The target was Bgt-4464-2 from Blumeria graminis f. sp. tritici.

Target sequence: MFQLGGMLKHWKDSIPISSRPLDLSSASTFVPELCRASQERIASSYQYYEALLAIHGRWRLCNPLRMTDEDMAHMSTSREICLNVARMVLHTSSEFRIATLLSDWSLTQIPICSLFIIFLETVDLETNGSKEDMLPYLSIAEGFYGRLSVLENEPYKSVLSLTRIIRQILNR

Starting minibinder: DEDVREEIDKLEKDLKEEYGPNSYAIKIIKIFKEIVEYAEKENDETEQKWVLRLIYFALFGDDFEEFR

Predicted starting complex, target first:
């Protein structure tokens, strides 16, 4: 896991800056840079985010009673990375042109997975009070899959149906 | 719909055995079971493959390419 993170960062840093994945240090810098980013940079950002989610996604497979303090710190770090990356994915999805999406199917699946990461954190009582914070991300996902469903009804109609269920659960 | 529910129940059993009944993995399974119940109650259609893909993604963080 740690070695894979280092290799991914090396790969990212080897990409020419005009196409290099956006890598957040703060929300105040991410959105402005995203708005100016080329479609190529947006796509490479998605590939980077997908890899980060794959590397750090196993934090939920833990038995807290059997973990050291170091293991708990690694788990907490991975949990935070996944949540921050999921937010970046959803912000980034609003900037994709449909033509870019049609050339790479993997780009169409990442936003719903990211939405569920945010949803799982929202319904965890430990993240109390974040329902209103999730609503903009839910709207972004609905818009993204709404656009795709006009072009190709299946499978994006089914994904759009899942977003409706999430909204119903949040509003109950 | 029956096949997806059966697979979720089997996964839940295995996860309880390995990680305990109060683990994050079990919390995730319960949330996804609620999604299935909501779809059935509202008579909404939900693609079964997507539910299972999201469960496996949320638990294992696997490469999206392998879920295609």
């Amino acid at each position: 896991m740690f070695q894979l993170g280092g290799m991914l960062k090396h790969w990212k840093d080897s990409i020419p800056i005009s196409s290099r994945p956006l890598d957040l240090s703060s929300a105040s810098t991410f959105v402005p840079e995203l708005c100016r980013a080329s479609q190529e940079r947006i796509a490479s950002s998605y590939q980077y985010y997908e890899a980060l989610l794959a590397i750090h996604g196993r934090w939920r497979l833990c038995n807290p009673l059997r973990m050291t303090d170091e293991d708990m710190a690694h788990m907490s770090t991975s949990r935070e990375i996944c949540l921050n990356v999921a937010r970046m994915v959803l912000h980034t999805s609003s900037e994709f042109r449909i033509a870019t999406l049609l050339s790479d199917w993997s780009l169409t699946q990442i936003p719903i997975c990211s939405l569920f990461i945010i949803f799982l954190e929202t319904v965890d009582l430990e993240t109390n009070g974040s329902k209103e914070d999730m609503l903009p991300y839910l709207s972004i996902a609905e818009g993204f899959y709404g656009r795709l469903s006009v072009l190709e009804n299946e499978p994006y109609k089914s994904v759009l149906s899942l977003t409706r269920i999430i909204r119903q659960i949040l509003n109950r | 719909d029956e096949d997806v529910r059966e697979e979720i129940d089997k996964l839940e059993k295995d996860l309880k055995e390995e990680y305990g009944p109060n683990s994050y993995a079990i919390k995730i399974i319960k949330i996804f079971k609620e999604i299935v119940e909501y779809a059935e109650k509202e008579n909404d259609e939900t693609e079964q493959k997507w539910v299972l893909r999201l469960i496996y993604f949320a638990l294992f963080g696997d490469d999206f390419e392998e879920f295609r």

All structures and binding changes here were predicted by computation, and none was checked by measurement.

## Round 1: positions 31 and 54

The binder was mutated from I to K at position 31 and L to D at position 54. I31, on its second helix, had touched target F119, L120 and V123, and L54, on its third, I112, C113 and F116. The pair was predicted to be severely damaging, and the starting design remained the reference. No reliable binding mode emerged, probably because burying charges against hydrophobic residues is costly.

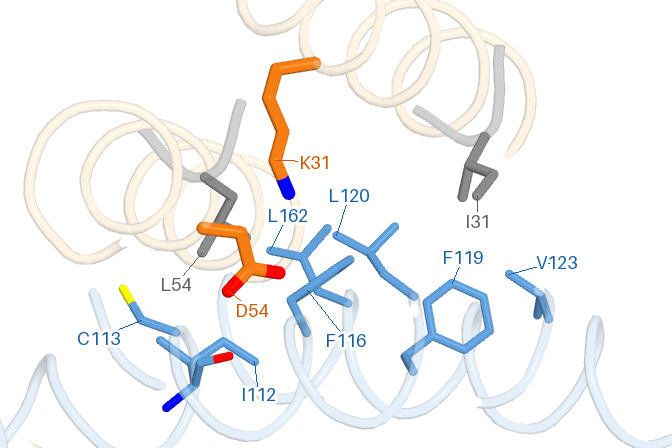
I31K and L54D overlaid near target I112, F116, F119 and V123, with old side chains gray, new ones orange and target residues blue. Dashes in these pictures mark polar contacts in a single prediction; the text counts only contacts that most of the models share.

## Round 2: positions 35 and 57

Next came I to E at position 35 and F to H at position 57. I35 had rested against target F116, and F57 against L53, C113 and I117. The variant underperformed badly in silico and was dropped. It could not be placed convincingly, plausibly because both side chains brought polarity to a greasy surface.

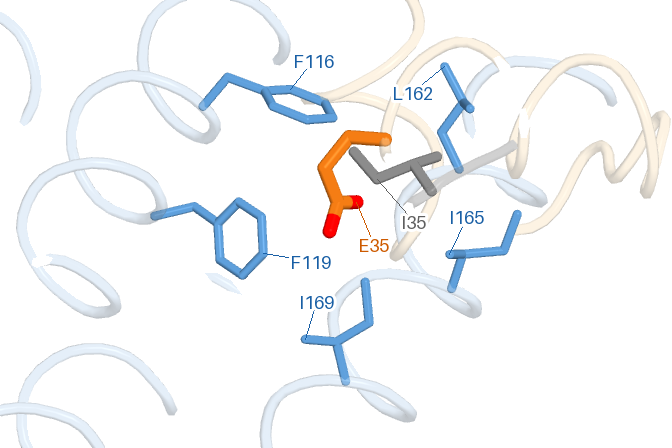
I35E overlaid near target F116, F119 and I165.

## Round 3: positions 50 and 68

This round changed W to V at position 50 and R to F at position 68. W50 had contacted target I112, V159 and L162, while the terminal R68 had no stable partner. The combination was predicted to be helpful and became the reference. V50 kept V159 and L162, and F68 reached P155, Y156 and V159. Binder D44 gained a hydrogen bond to target S158, and binder V51 met L162. Removing bulk may have let the third helix settle closer.

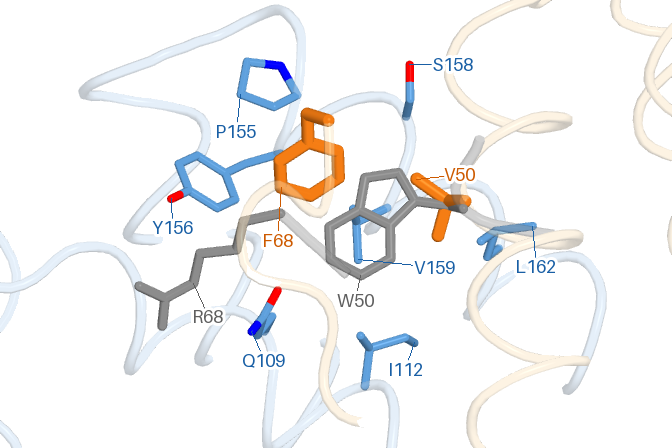
W50V and R68F with target I112, P155, Y156, V159 and L162.

## Round 4: positions 38 and 58

The mutations were Y to F at position 38 and A to I at position 58. Y38 had lain against target I165, Q168 and I169, while A58 only grazed G57, R60 and L120. The variant outperformed the reference in silico and replaced it. F38 kept both isoleucines. I58 met R60, I117 and L120 and formed a backbone hydrogen bond to R60, possibly filling space that alanine had left empty.

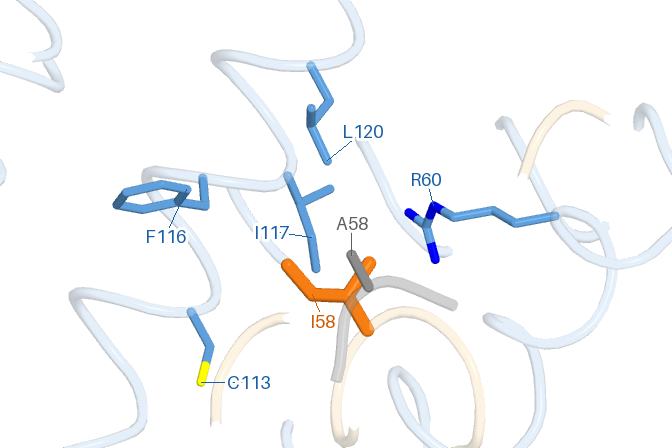
A58I with target R60, I117 and L120.

## Round 5: positions 38 and 42

Here the binder went from F to Y at position 38 and E to R at position 42. F38 had touched target I165 and I169, and E42 had a salt bridge with R164. These changes were predicted to be harmless, with no gain, so the reference stayed. Y38 regained Q168, and R42 hydrogen-bonded to S161. Neither the missing hydroxyl nor the salt bridge appeared essential.

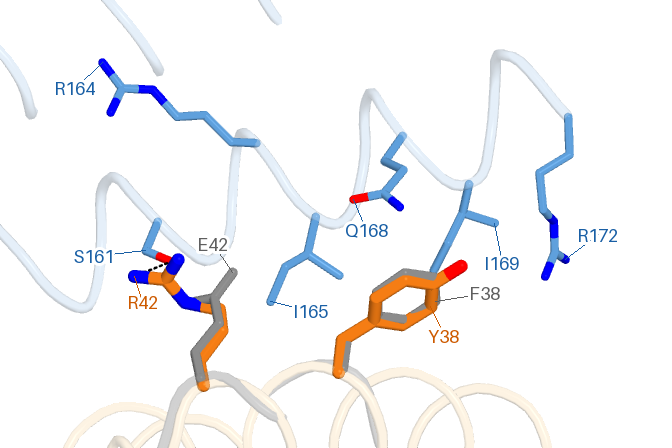
F38Y and E42R with target S161, R164, I165 and Q168.

## Round 6: positions 32 and 57

F to Y at position 32 was paired with F to M at position 57. F32 had contacted target F116 and L120, and F57 had contacted E50, L53 and C113. Predicted to be harmful, the pair was discarded. Y32 kept its partners, but M57 held only C113, and binder I58 lost its backbone hydrogen bond. Reduced coverage or a partly buried hydroxyl could have been responsible.

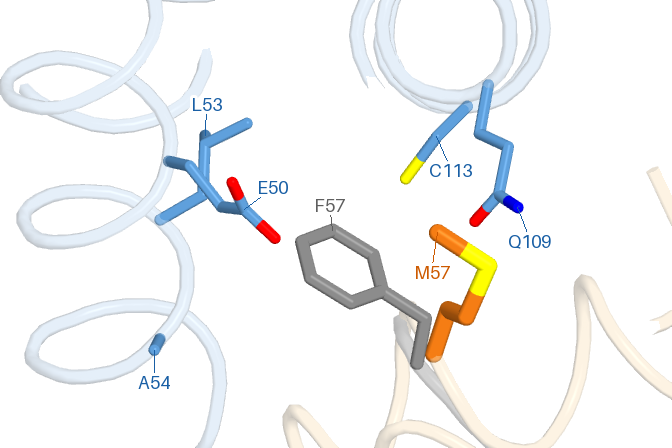
F57M with target E50, L53 and C113.

## Round 7: positions 35 and 58

The next variant had I to L at position 35 and I to Q at position 58. I35 had leaned on target F116, and I58 on R60, I117 and L120. It underperformed in silico and was set aside. L35 added I169, while Q58 hydrogen-bonded to the C113 backbone but lost hydrophobic contact with R60 and I117. The new bond perhaps failed to repay the cost of burying an amide.

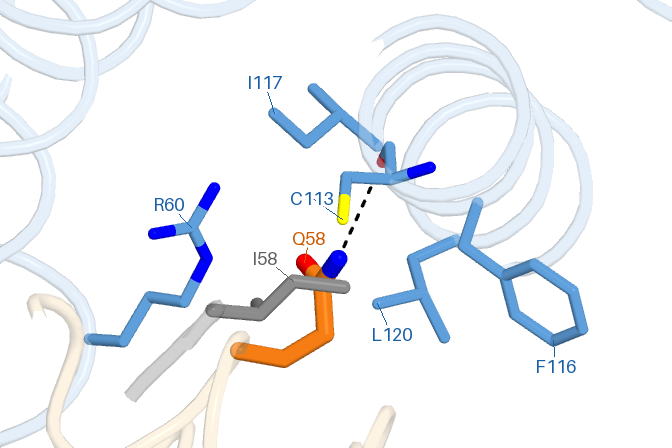
I58Q with target R60, C113, I117 and L120.

## Round 8: positions 42 and 54

This round made E to D at position 42 and L to S at position 54. E42 had paired with target R164, and L54 had originally touched I112, C113 and F116. The changes were predicted to be advantageous, giving a new reference. D42 kept the salt bridge, and S54 touched only F116. Binder K27 gained a salt bridge with target E126, and binder F64 reached E50. A small, uncharged residue at 54 may have eased the fit, though neither mutation was tested alone.

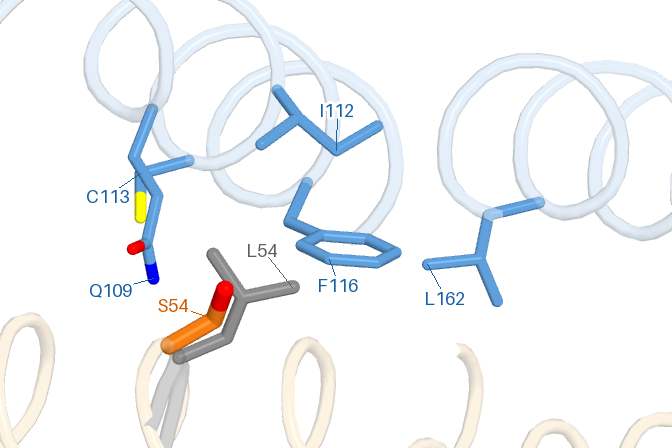
L54S with target I112, C113 and F116.

## Round 9: positions 58 and 68

I to M at position 58 came with F to Y at position 68. I58 had engaged target R60 and I117, while F68 by then lay against W105. The prediction was that this would be very harmful, and the reference stood. The binder shifted, neither new residue held a contact, and binder I31 lost F119 and V123. Flexible methionine may have anchored less well than branched isoleucine.

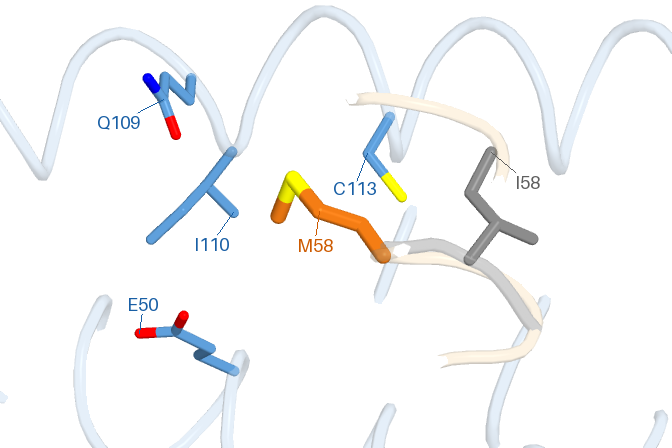
I58M in an overlay with target E50, Q109, I110 and C113.

## Round 10: positions 34 and 58

The mutations were E to L at position 34 and I to Y at position 58. E34 had formed a salt bridge with target R172, and I58 had sat against R60 and I117. The variant underperformed heavily in silico and was not kept. It docked differently, with neither new residue engaged. Leucine could not pair with arginine, and tyrosine was possibly too large.

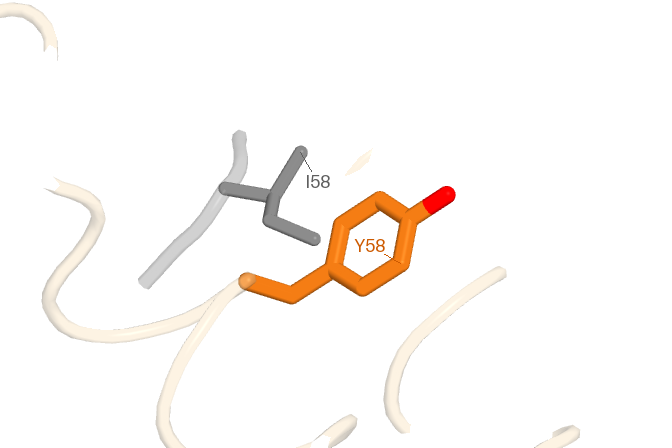
I58Y in an overlay, with no target residue near enough to draw.

## Round 11: positions 46 and 50

On the third helix came T to I at position 46 and V to I at position 50. T46 had touched target P155 and S158, and V50 had touched L162. Together they were predicted to be tolerated, leaving the reference unchanged. I46 added E154 and I50 added V159, so there seemed to be spare room but little reward for filling it.

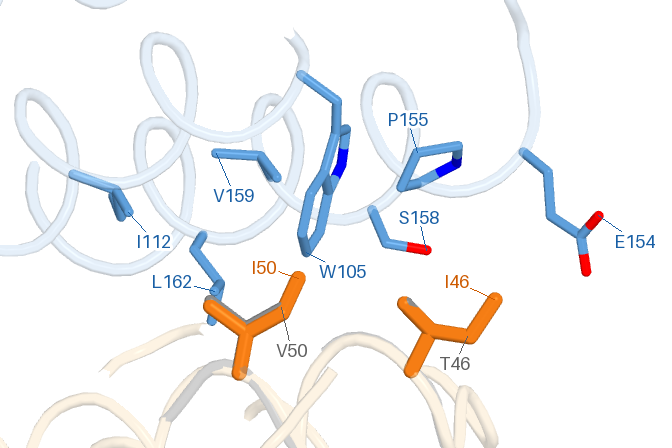
T46I and V50I with target E154, P155, V159 and L162.

## Round 12: positions 59 and 64

The binder took L to R at position 59 and F to M at position 64. L59 had contacted target R60 and L61, and F64, in the tail, E50, Q109, I110 and C113. This was predicted to be damaging and was rejected. R59 merely brushed G57 and L61, and M64 moved to L4 and I55. Likely causes were the vacated aromatic site or a positive charge near target R60.

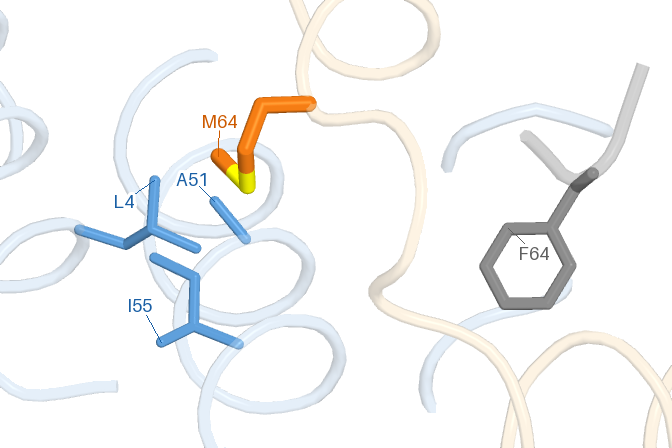
F64M in an overlay with target L4, A51 and I55.

## Round 13: positions 32 and 53

F to M at position 32 was combined with R to F at position 53. F32 had met target F116 and L120, and R53 had hydrogen-bonded to Q109. In silico the variant matched the reference, which stayed. M32 kept both partners, while F53 made no lasting contact. Position 32 apparently did not need a ring, and the R53 hydrogen bond seemed dispensable.

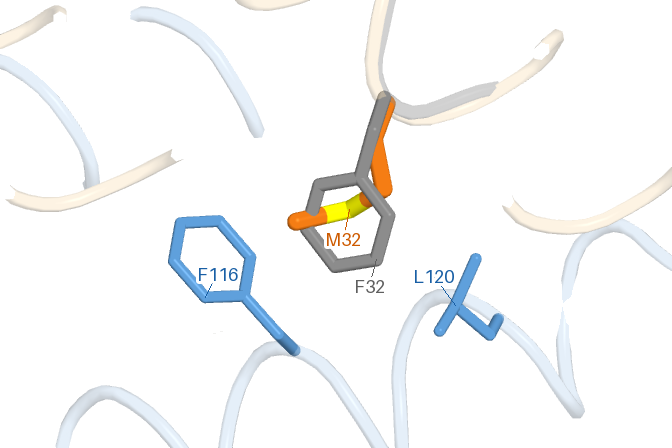
F32M with target F116 and L120.

## Round 14: positions 24 and 54

This variant carried Y to E at position 24 and S to Q at position 54. Y24 had rested on target W59 and M75, and S54 on F116. It was predicted to be highly damaging and was dropped. The binder docked another way, with E24 at Q109 and Q54 unengaged. Losing the ring or crowding F116 with a longer polar side chain could explain that.

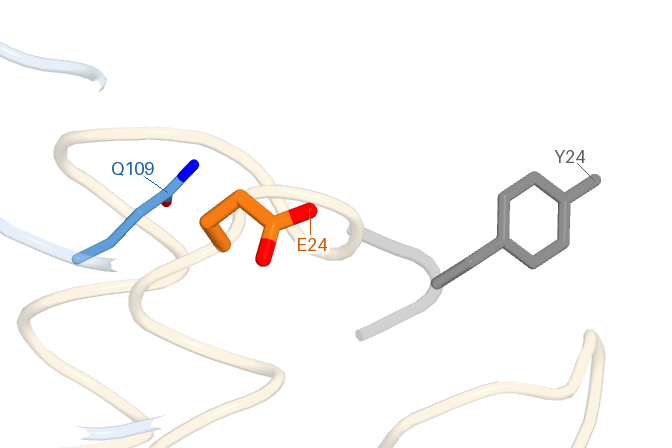
Y24E in an overlay with target Q109.

## Round 15: positions 47 and 59

Next were E to P at position 47 and L to M at position 59. E47 had lain along target S158, S161 and L162, and L59 along R60 and L61. The design underperformed drastically in silico, so the reference held. No dependable complex was modelled. Proline lacks a backbone NH and may have distorted the third helix.

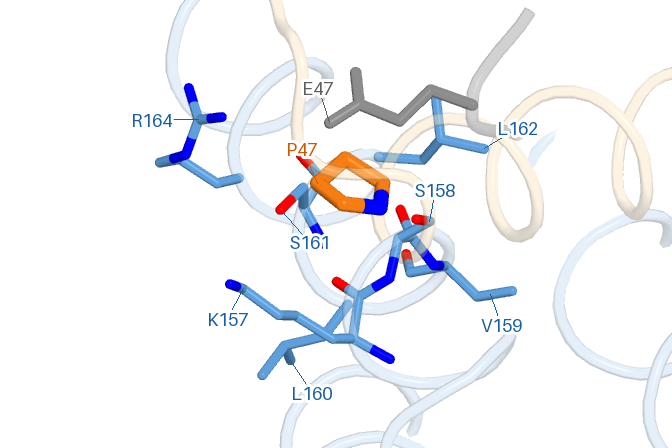
E47P overlaid near target S158, S161 and L162.

## Round 16: positions 47 and 68

The changes were E to A at position 47 and F to N at position 68. E47 had touched target S158, S161 and L162, and F68 had touched W105. They were predicted to be harmless but were not carried forward. A47 kept S158 and L162, and N68 only skimmed W105. Position 47 apparently needed helix compatibility more than charge, and the terminal ring seemed optional.

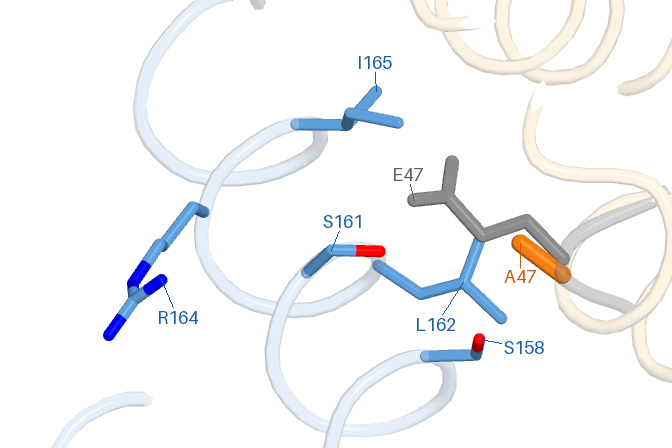
E47A with target S158, S161 and L162.

## Round 17: positions 32 and 34

This round introduced F to Y at position 32 and E to Y at position 34. F32 had contacted target F116 and L120, and E34 had paired with R172. The pair was predicted to be very harmful and was discarded. No credible binding mode was found. Both the lost salt bridge and a hydroxyl on the hydrophobic face were plausible causes.

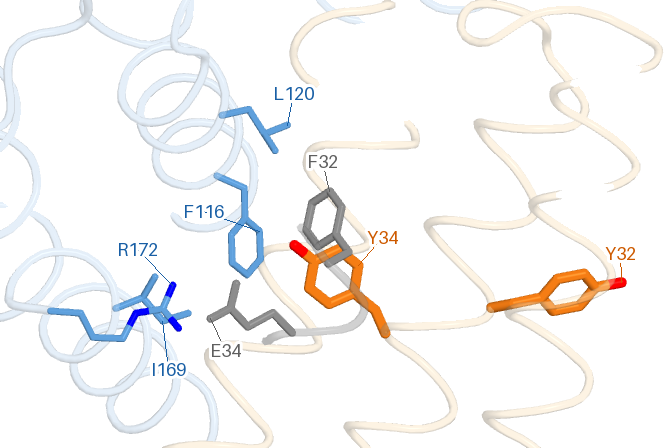
F32Y and E34Y overlaid near target F116, L120 and R172.

## Round 18: positions 34 and 44

E to M at position 34 accompanied D to G at position 44. E34 had bridged to target R172, and D44, in a loop, had hydrogen-bonded to S158. The variant fell far below the reference in silico and was dropped. Its placement was unreliable. Neither replacement could make the original polar contact, and glycine may have loosened the loop.

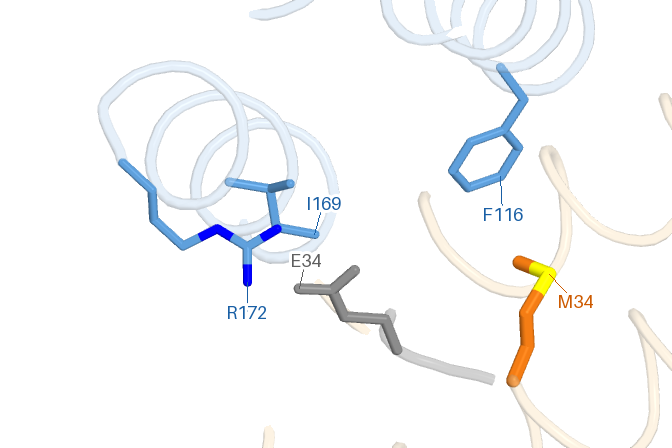
E34M overlaid near target F116, I169 and R172.

## Round 19: positions 31 and 38

The binder was changed from I to S at position 31 and F to G at position 38. I31 had covered target F119, L120 and V123, and F38 had covered I165 and I169. This was predicted to be severely damaging, and the reference stayed. No trustworthy complex formed, probably because hydrophobic contact was stripped away and glycine destabilized the second helix.

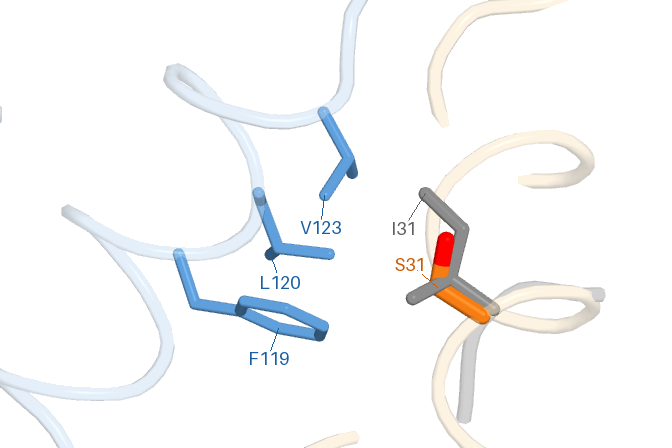
I31S overlaid near target F119, L120 and V123.

## What the predictions favor

The best design came from round 8 and far outperformed the start in silico. It carried Y to F at position 38, E to D at 42, W to V at 50, L to S at 54, A to I at 58 and R to F at 68.

Final sequence: DEDVREEIDKLEKDLKEEYGPNSYAIKIIKIFKEIVEFAEKDNDETEQKVVLRSIYFILFGDDFEEFF

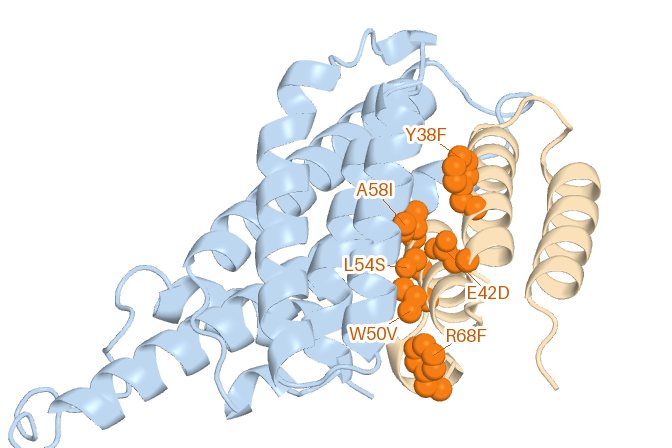
The final complex, with the target pale blue, the binder pale orange and mutated side chains as orange spheres.

Mutations came in pairs, so single-position preferences are inferences. The predictions favor hydrophobic binder residues at 31, 32 and 35 over target F116, F119, L120 and V123, and a ring at 38 against I165 and I169. They favor F57 and F64 near target C113, I58 beside R60 and I117, and Y24 against W59 and M75. Binder position 50 suited V or I, and 54 suited a small, neutral serine.

Among the binder's polar residues, E34 opposite target R172 looked most important, since every variant lacking it did far worse in silico, whereas the charges at 42, 47 and 53 seemed negotiable. The predictions argue against charges on the hydrophobic face, tyrosine at 32, long side chains at 58, and proline or glycine within the contacting helices.